Our target is FeoC, a small protein of the bacterial Feo system for ferrous iron uptake. The site centres on its strand from S46 to L51, and extends to the loop holding R54, R55 and I57, a helix bearing E33, and the C-terminal tail.

Here is the target sequence: MIISELKEYIQQHQGVSRDELARHFALSEDGVEAMLGIWIRKGKLSQTIELDKRRNIRKIRYHWNEPDQIPLTIIQ

And here is the starting binder, a nanobody of 123 residues: QVQLQESGGGLVQAGGSLRLSCAASGQTSRIKYMGWFRQAPGKEREFVALIARSDGTTYYADSVQGRFTISRDNAETTVYLQMNSLKPEDTAVYYCAALLNPFPDSLILNVYWGQGTQVTVSS

This is the structural model for those sequences.
Amino acid sequence: MIISELKEYIQQHQGVSRDELARHFALSEDGVEAMLGIWIRKGKLSQTIELDKRRNIRKIRYHWNEPDQIPLTIIQ
Amino acid sequence: QVQLQESGGGLVQAGGSLRLSCAASGQTSRIKYMGWFRQAPGKEREFVALIARSDGTTYYADSVQGRFTISRDNAETTVYLQMNSLKPEDTAVYYCAALLNPFPDSLILNVYWGQGTQVTVSS
């Protein structure tokens, strides 16, 4: 139930951050990561990180992988 | 799809040593960097070390420079972290990371994580 809602939200908001998902669904950030882990292992979901100059993580984002899709994120 | 399996964590006294291992499997040809991040209780996950798969160039956080050494096996699918002169502040869950970099200047990286291995350094 909640896992399906997370999927739909990510599909509608590609690149959504972990902290936004946590706020939207009233979950901890660790809870979001735990629930999405199965889809990452199955290859259905990709995780990206944004690093600062000291290589520390500034942001964590999620992207739902569509079959046979060419990534369009480079256009913007 | 990349899977990472860590090993080698444990309890060690300050000044001691540990060696962590991380084996990558799956679509490993896409990996550009492998390495380690760590997370102490109540803190954000922080960079520790990376090694480039293309040429073996290494990068270290200032806090571990000179004490930790990252290396790789000949097949370039396993990385190791030799941790010497351990301090209580090194206590954390250590996560293996595999980074895919689609663009040369991108700071936005696709990442795969291991499940983490606990390192506890007692005084």

Residues are numbered sequentially along each chain, not by an antibody scheme. Nothing here has been measured: the structures and the effects on binding are all computed.

At the start, the binder's CDR3 lies alongside the target strand, with L107, L109 and V111 making backbone hydrogen bonds to the target's L51, I49 and Q47. The binder's framework joins in: F37 and W113 rest against the target's I57, and R45 forms a salt bridge with its E33. We compare each mutant with the baseline, meaning the best design so far.

## Mutant 1: L107E

We begin in CDR3, where the binder's L107 shares a backbone hydrogen bond with the target's L51. Swapping it for glutamate is predicted to be damaging, and the mutant has no reliable placement on the target. Glutamate keeps the same backbone, so the likely trouble is a charge beside greasy L51.

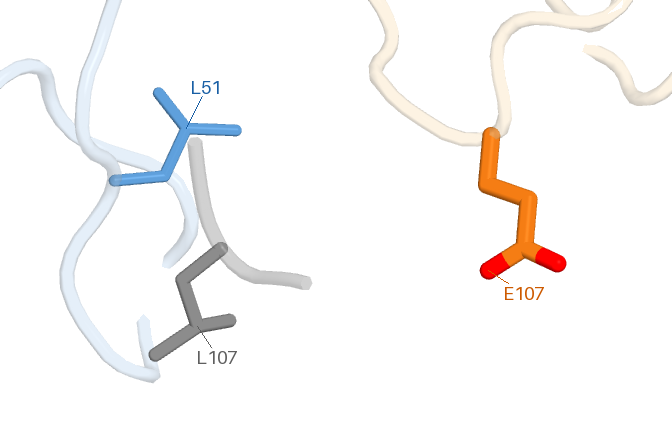
L107E is overlaid on the earlier pose near L51, with the old side chain gray, the new one orange and target residues blue. The close-ups each come from a single predicted structure, whose polar contacts are dashed; the text counts only contacts that most of the models share.

## Mutant 2: L109P

The binder's L109 bonds through its backbone to the target's I49 and leans its side chain on L51. Proline here is predicted to be damaging, with no dependable pose. It has no backbone NH to donate and restricts the shape of the chain, so it probably disrupts the strand pairing.

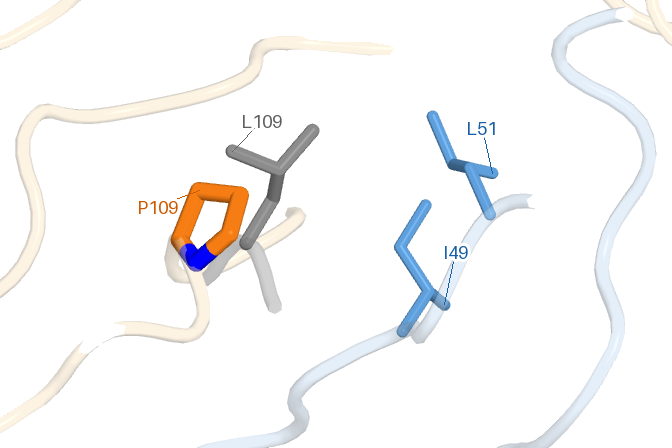
L109P is laid onto the earlier pose, beside the target's I49 and L51.

## Mutant 3: L109E

Now the same leucine, next to the target's I49 and L51, becomes glutamate. The prediction is damaging again, and the docking is uncertain. A carboxylate is costly to pull away from water, and these hydrocarbon neighbours presumably offer nothing in return.

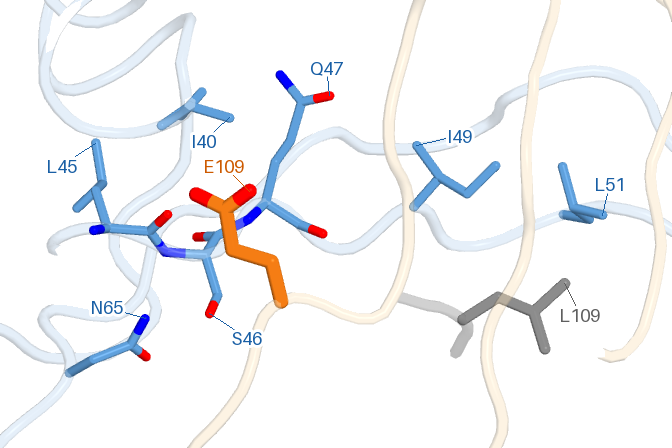
L109E is overlaid on the earlier pose among target residues including Q47, I49 and L51.

## Mutant 4: L109H and Y112I

This mutant puts histidine at 109, by the target's I49 and L51, and isoleucine in place of the binder's Y112, which touches the target's I40. The pair is predicted to be damaging, and no convincing complex emerges. A polar ring may fit poorly at 109, or the tyrosine may be missed; we cannot separate the two. Our baseline is still the starting design.

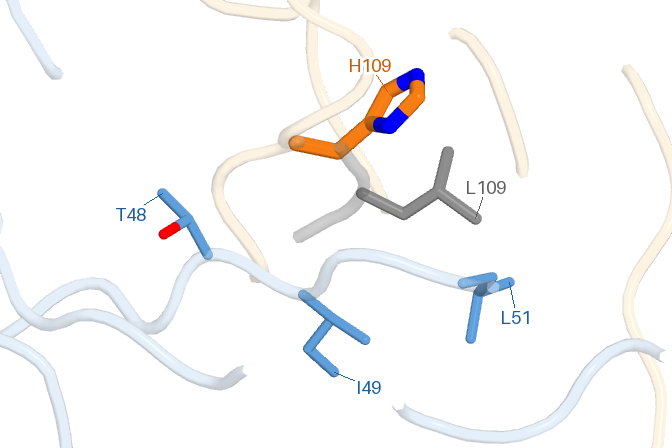
L109H is shown with the target's T48, I49 and L51.

## Mutant 5: L109A

Next, alanine replaces L109, trimming the side chain that reaches the target's L51 to a methyl group. This swap is predicted to be advantageous, and it enters the baseline.

A109 keeps the backbone bond to I49 but no longer touches L51. Elsewhere, the binder's D62 gains a salt bridge with the target's R54, and the binder's E44 gains one with R18, while coming close to the like-charged E29. Binder contacts from Q1 to the target's G43 and from F47 to its N56 are lost. My inference is that the backbone matters most at 109, and that a small nonpolar group lets the partners settle more comfortably.

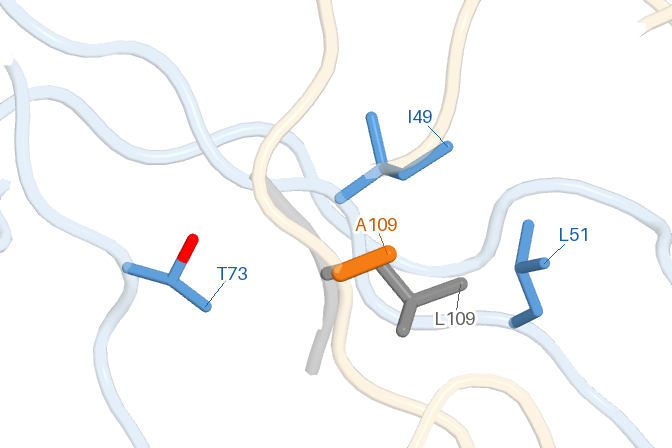
L109A is shown with the target's I49, L51 and T73.

## Mutant 6: N101I and V111D

The binder's N101 only grazes the target's I75, whereas V111 bonds to the backbone of Q47 and nestles against Q47 and I49. Changing them to isoleucine and aspartate is predicted to be severely damaging, leaving no trustworthy pose. I suspect the aspartate, which is charged and poorly suited to strands, but neither swap is tried alone.

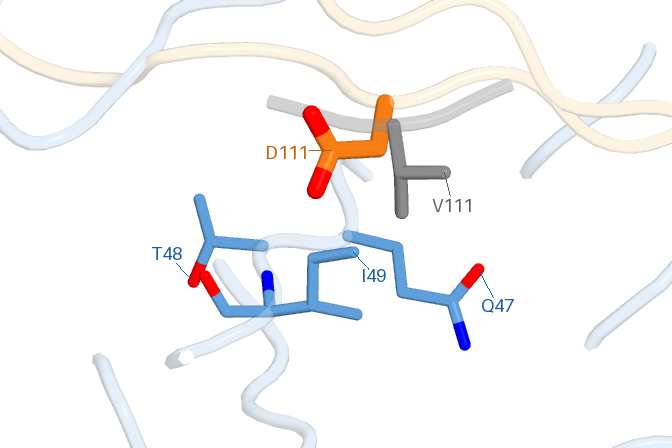
V111D is laid onto the earlier pose, next to the target's Q47, T48 and I49.

## Mutant 7: N110Q

The binder's N110 brushes the target's S46, Q47 and T48. Glutamine offers the same amide, one carbon farther out. The swap is predicted to be highly advantageous, and joins L109A in the baseline.

Q110 now makes a hydrogen bond to S46, plausibly thanks to that extra reach. The binder's Q1 and Y112 also return to the target's G43 and I40, while its E44 leaves both R18 and E29, so the gain may extend beyond the new bond.

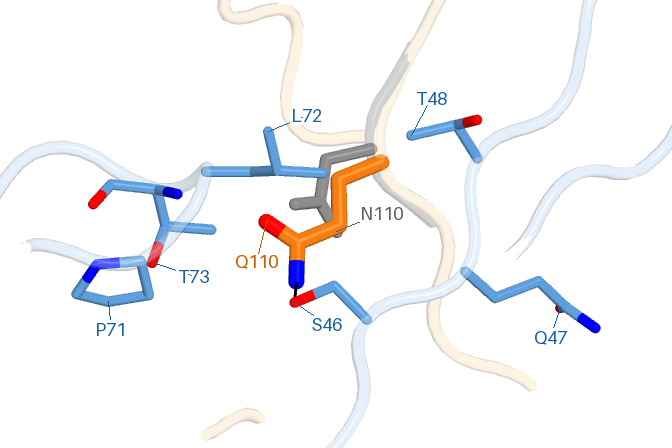
N110Q is shown with the target's S46 to T48 and P71 to T73.

## Mutant 8: R30L and V111T

Leucine replaces R30 in the binder's CDR1, which skims the target's T73, and threonine replaces V111, in contact with the target's Q47 and I49. Together they are predicted to be very damaging, and the binder's position becomes uncertain. Threonine has valine's shape but trades a methyl for a hydroxyl. That suggests 111 needs to be nonpolar, although R30L could share the blame.

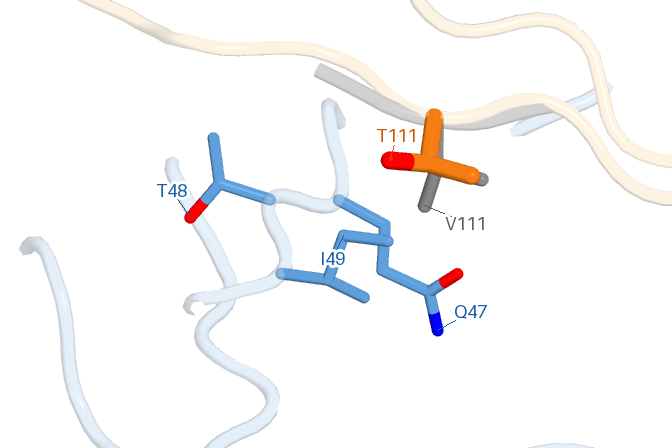
V111T is overlaid on the earlier pose by the target's Q47, T48 and I49.

## Mutant 9: Y59E

Over in CDR2, the binder's Y59 lies against the target's R55. Glutamate here is predicted to be strongly damaging, and no credible pose remains. Opposite charges alone are evidently not enough. An aromatic ring gives arginine a broad surface to rest on, which glutamate probably cannot replace.

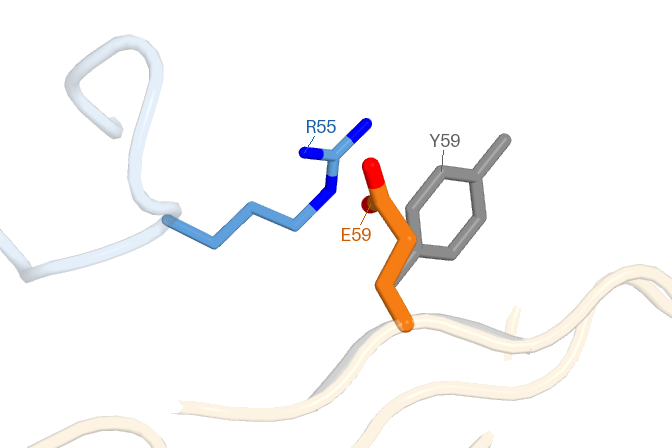
Y59E is laid onto the earlier pose beside the target's R55.

## Mutant 10: Q110E

We return to the binder's Q110, hydrogen bonded to the target's S46, and turn its amide into a carboxylate. The swap is predicted to be severely damaging.

E110 loses that bond and only grazes S46, Q47 and T48. The binder's L107 and Y112 lose side-chain contact with the target's L51 and I40, though its Q39 gains a hydrogen bond to D30 and its R45 meets I57. Since the length is unchanged, the likely cause is the added charge or the missing hydrogen bond donor.

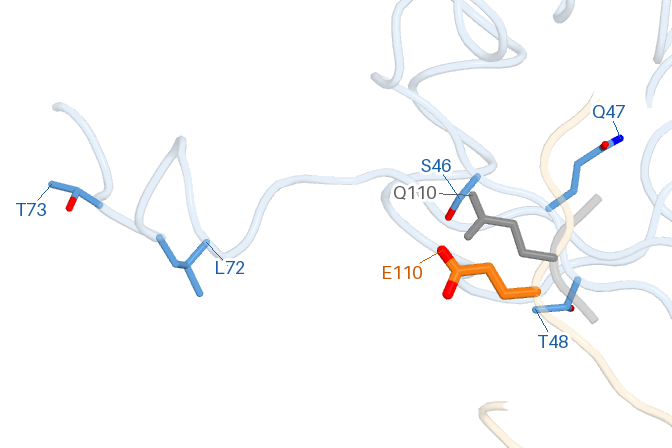
Q110E is shown with the target's S46, Q47, T48, L72 and T73.

## Mutant 11: L107F

In the present baseline, the binder's L107 touches the target's L51 and D52 as well as bonding to the L51 backbone. Phenylalanine is predicted to be tolerated, with no real gain, so we keep leucine. F107 holds the backbone bond but loses the side-chain contacts. Recalling L107E, we can infer that nonpolar character matters more here than exact shape.

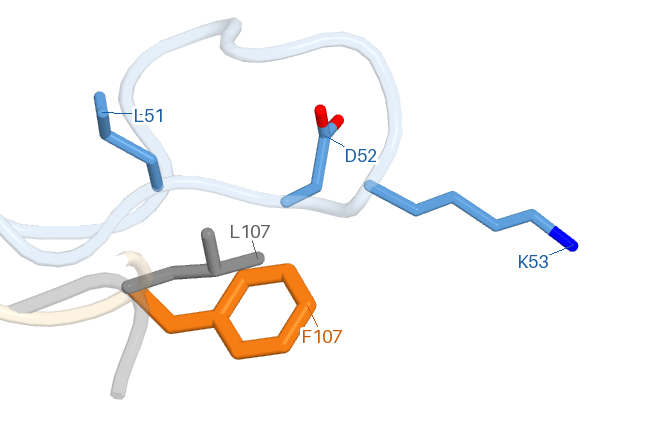
L107F is shown beside the target's L51, D52 and K53.

## Mutant 12: Y33E and Q110E

The binder's Y33, in CDR1, has no steady target contact, while Q110 bonds to the target's S46. Both become glutamate. The combination is predicted to be tolerated, about level with the baseline, and is not kept.

E110 again loses the S46 bond, but E33 of the binder forms a salt bridge with the target's R55. Because Q110E alone is predicted to be so costly, Y33E appears to compensate, probably through that bridge. Unlike Y59E, it offers R55 a charge while leaving the ring at 59 in place.

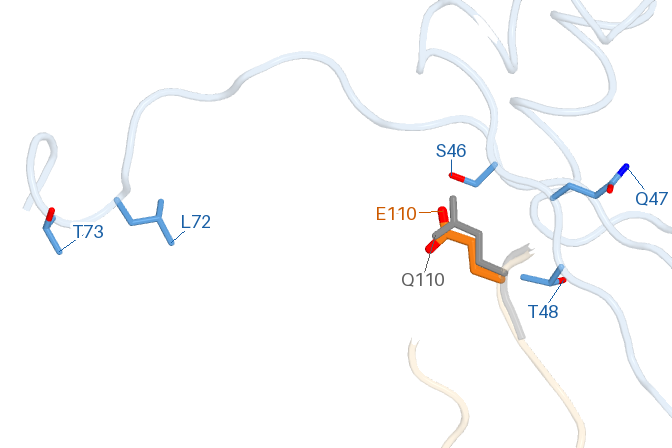
Q110E in this double mutant is shown with the target's S46 to T48, L72 and T73.

## Mutant 13: R30W and L107F

Here tryptophan replaces the binder's R30, in faint contact with the target's T73, and phenylalanine replaces L107, beside L51 and D52. The pair is predicted to be tolerated, and the baseline stands. W30 finds no lasting partner, while F107 keeps its backbone bond and this time touches L51. So arginine seems dispensable at 30, which adds to the suspicion on V111T.

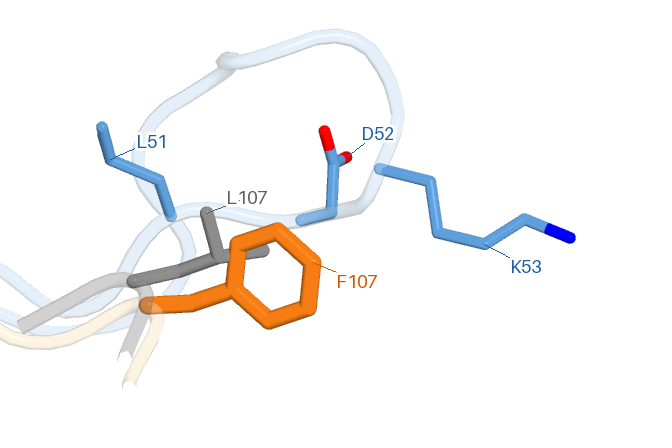
L107F in this double mutant is shown with the target's L51, D52 and K53.

## Mutant 14: A109V and Q110D

The binder's A109 pairs with the target's I49 backbone, and Q110 bonds to S46. Valine and aspartate in their place are predicted to be highly damaging, with no well-defined complex. Aspartate is both shorter than glutamine and charged, so it may repeat the problem of Q110E. Branched valine might also fit badly, but its own effect is unknown.

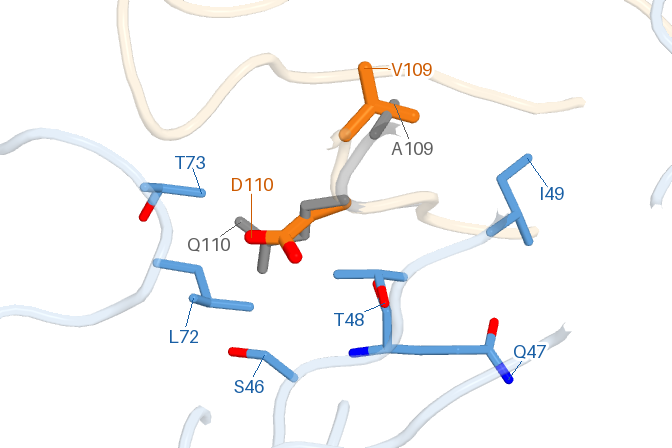
A109V and Q110D are overlaid on the earlier pose near the target's S46 to I49, L72 and T73.

## Mutant 15: N101P and P102V

Neither N101 nor P102 in the binder's CDR3 holds a steady target contact in this baseline. Changing them to proline and valine shifts the proline back one place. This is predicted to be advantageous, and both swaps are carried forward.

V102 now rests against I74 in the target's tail, P101 stays clear of the target, and the binder's Y112 loses touch with I40. The new hydrophobic contact may help, and so may a reshaped loop; the credit belongs to the pair.

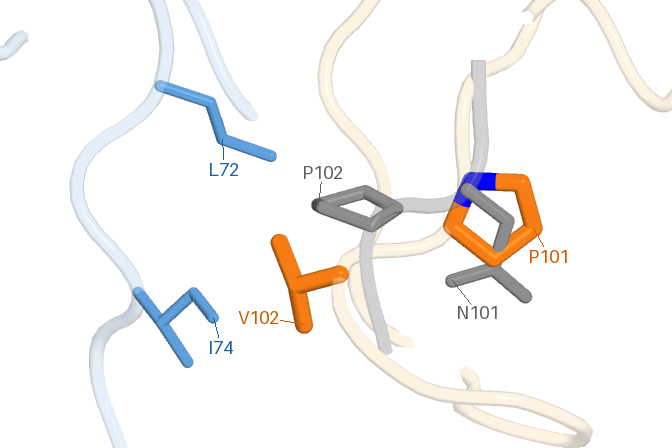
N101P and P102V are shown with the target's L72 and I74.

## Mutant 16: F103G

Next door, the binder's F103 makes only glancing contact with the target's Q76. Removing its side chain with glycine is predicted to be tolerated, without improving on the baseline. G103 has no persistent contact, which suggests the ring contributes little to the interface.

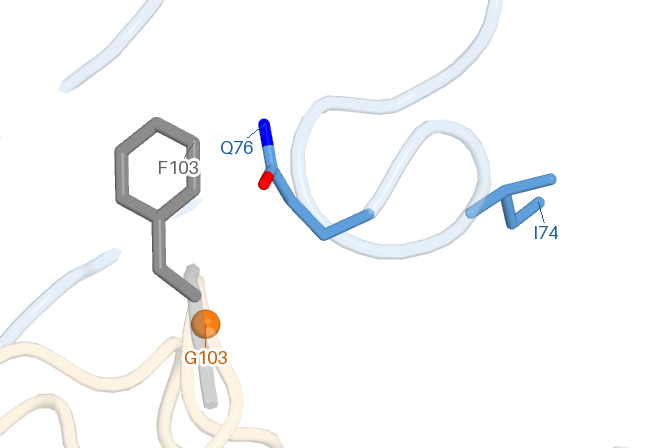
F103G is shown near the target's I74 and Q76.

## Mutant 17: K32R

The binder's K32, in CDR1, has no regular partner on the target. Arginine is predicted to be tolerated, leaving things essentially unchanged, so lysine stays. R32 finds no partner either, as we might expect for a conservative swap away from the interface.

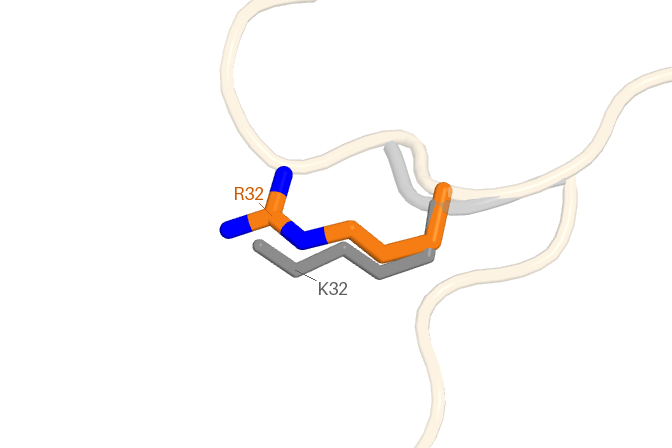
K32R is shown with no target residue close enough to draw.

## What the target asks for

The best design overall is mutant 15, carrying N101P, P102V, L109A and N110Q. Its modelled interface is confident, and it is predicted to be a large improvement on the start.

Here is its sequence: QVQLQESGGGLVQAGGSLRLSCAASGQTSRIKYMGWFRQAPGKEREFVALIARSDGTTYYADSVQGRFTISRDNAETTVYLQMNSLKPEDTAVYYCAALLPVFPDSLIAQVYWGQGTQVTVSS

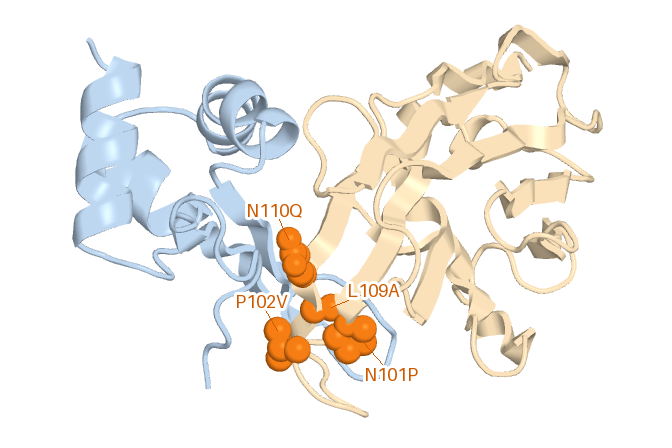
The whole final complex is shown with the target pale blue, the binder pale orange and the side chains that differ from the start as orange spheres.

Above all, the predictions favor a CDR3 that pairs with the target strand, through backbone bonds from 107, 109 and 111 to L51, I49 and Q47. They favor leucine or phenylalanine at 107, small alanine at 109, and glutamine at 110 to reach the target's S46. Valine at 111 looks worth keeping, though it was only changed alongside other swaps. Proline and valine together at 101 and 102 add a hydrophobic contact with the target's I74.

Around that core, the predictions favor tyrosine at binder position 59 against the target's R55. The final model also keeps the binder's F47 on R55, F37 and W113 on I57, and salt bridges from R45 and D62 to the target's E33 and R54, though none of these was varied. Binder positions 30, 32 and 103 appear more forgiving.

What the predictions disfavor is proline at 109, acidic side chains along the paired stretch of CDR3, and trading the ring at 59 for a charge. Where an introduced acid does appear useful, at binder position 33, it meets a target arginine without displacing an existing contact.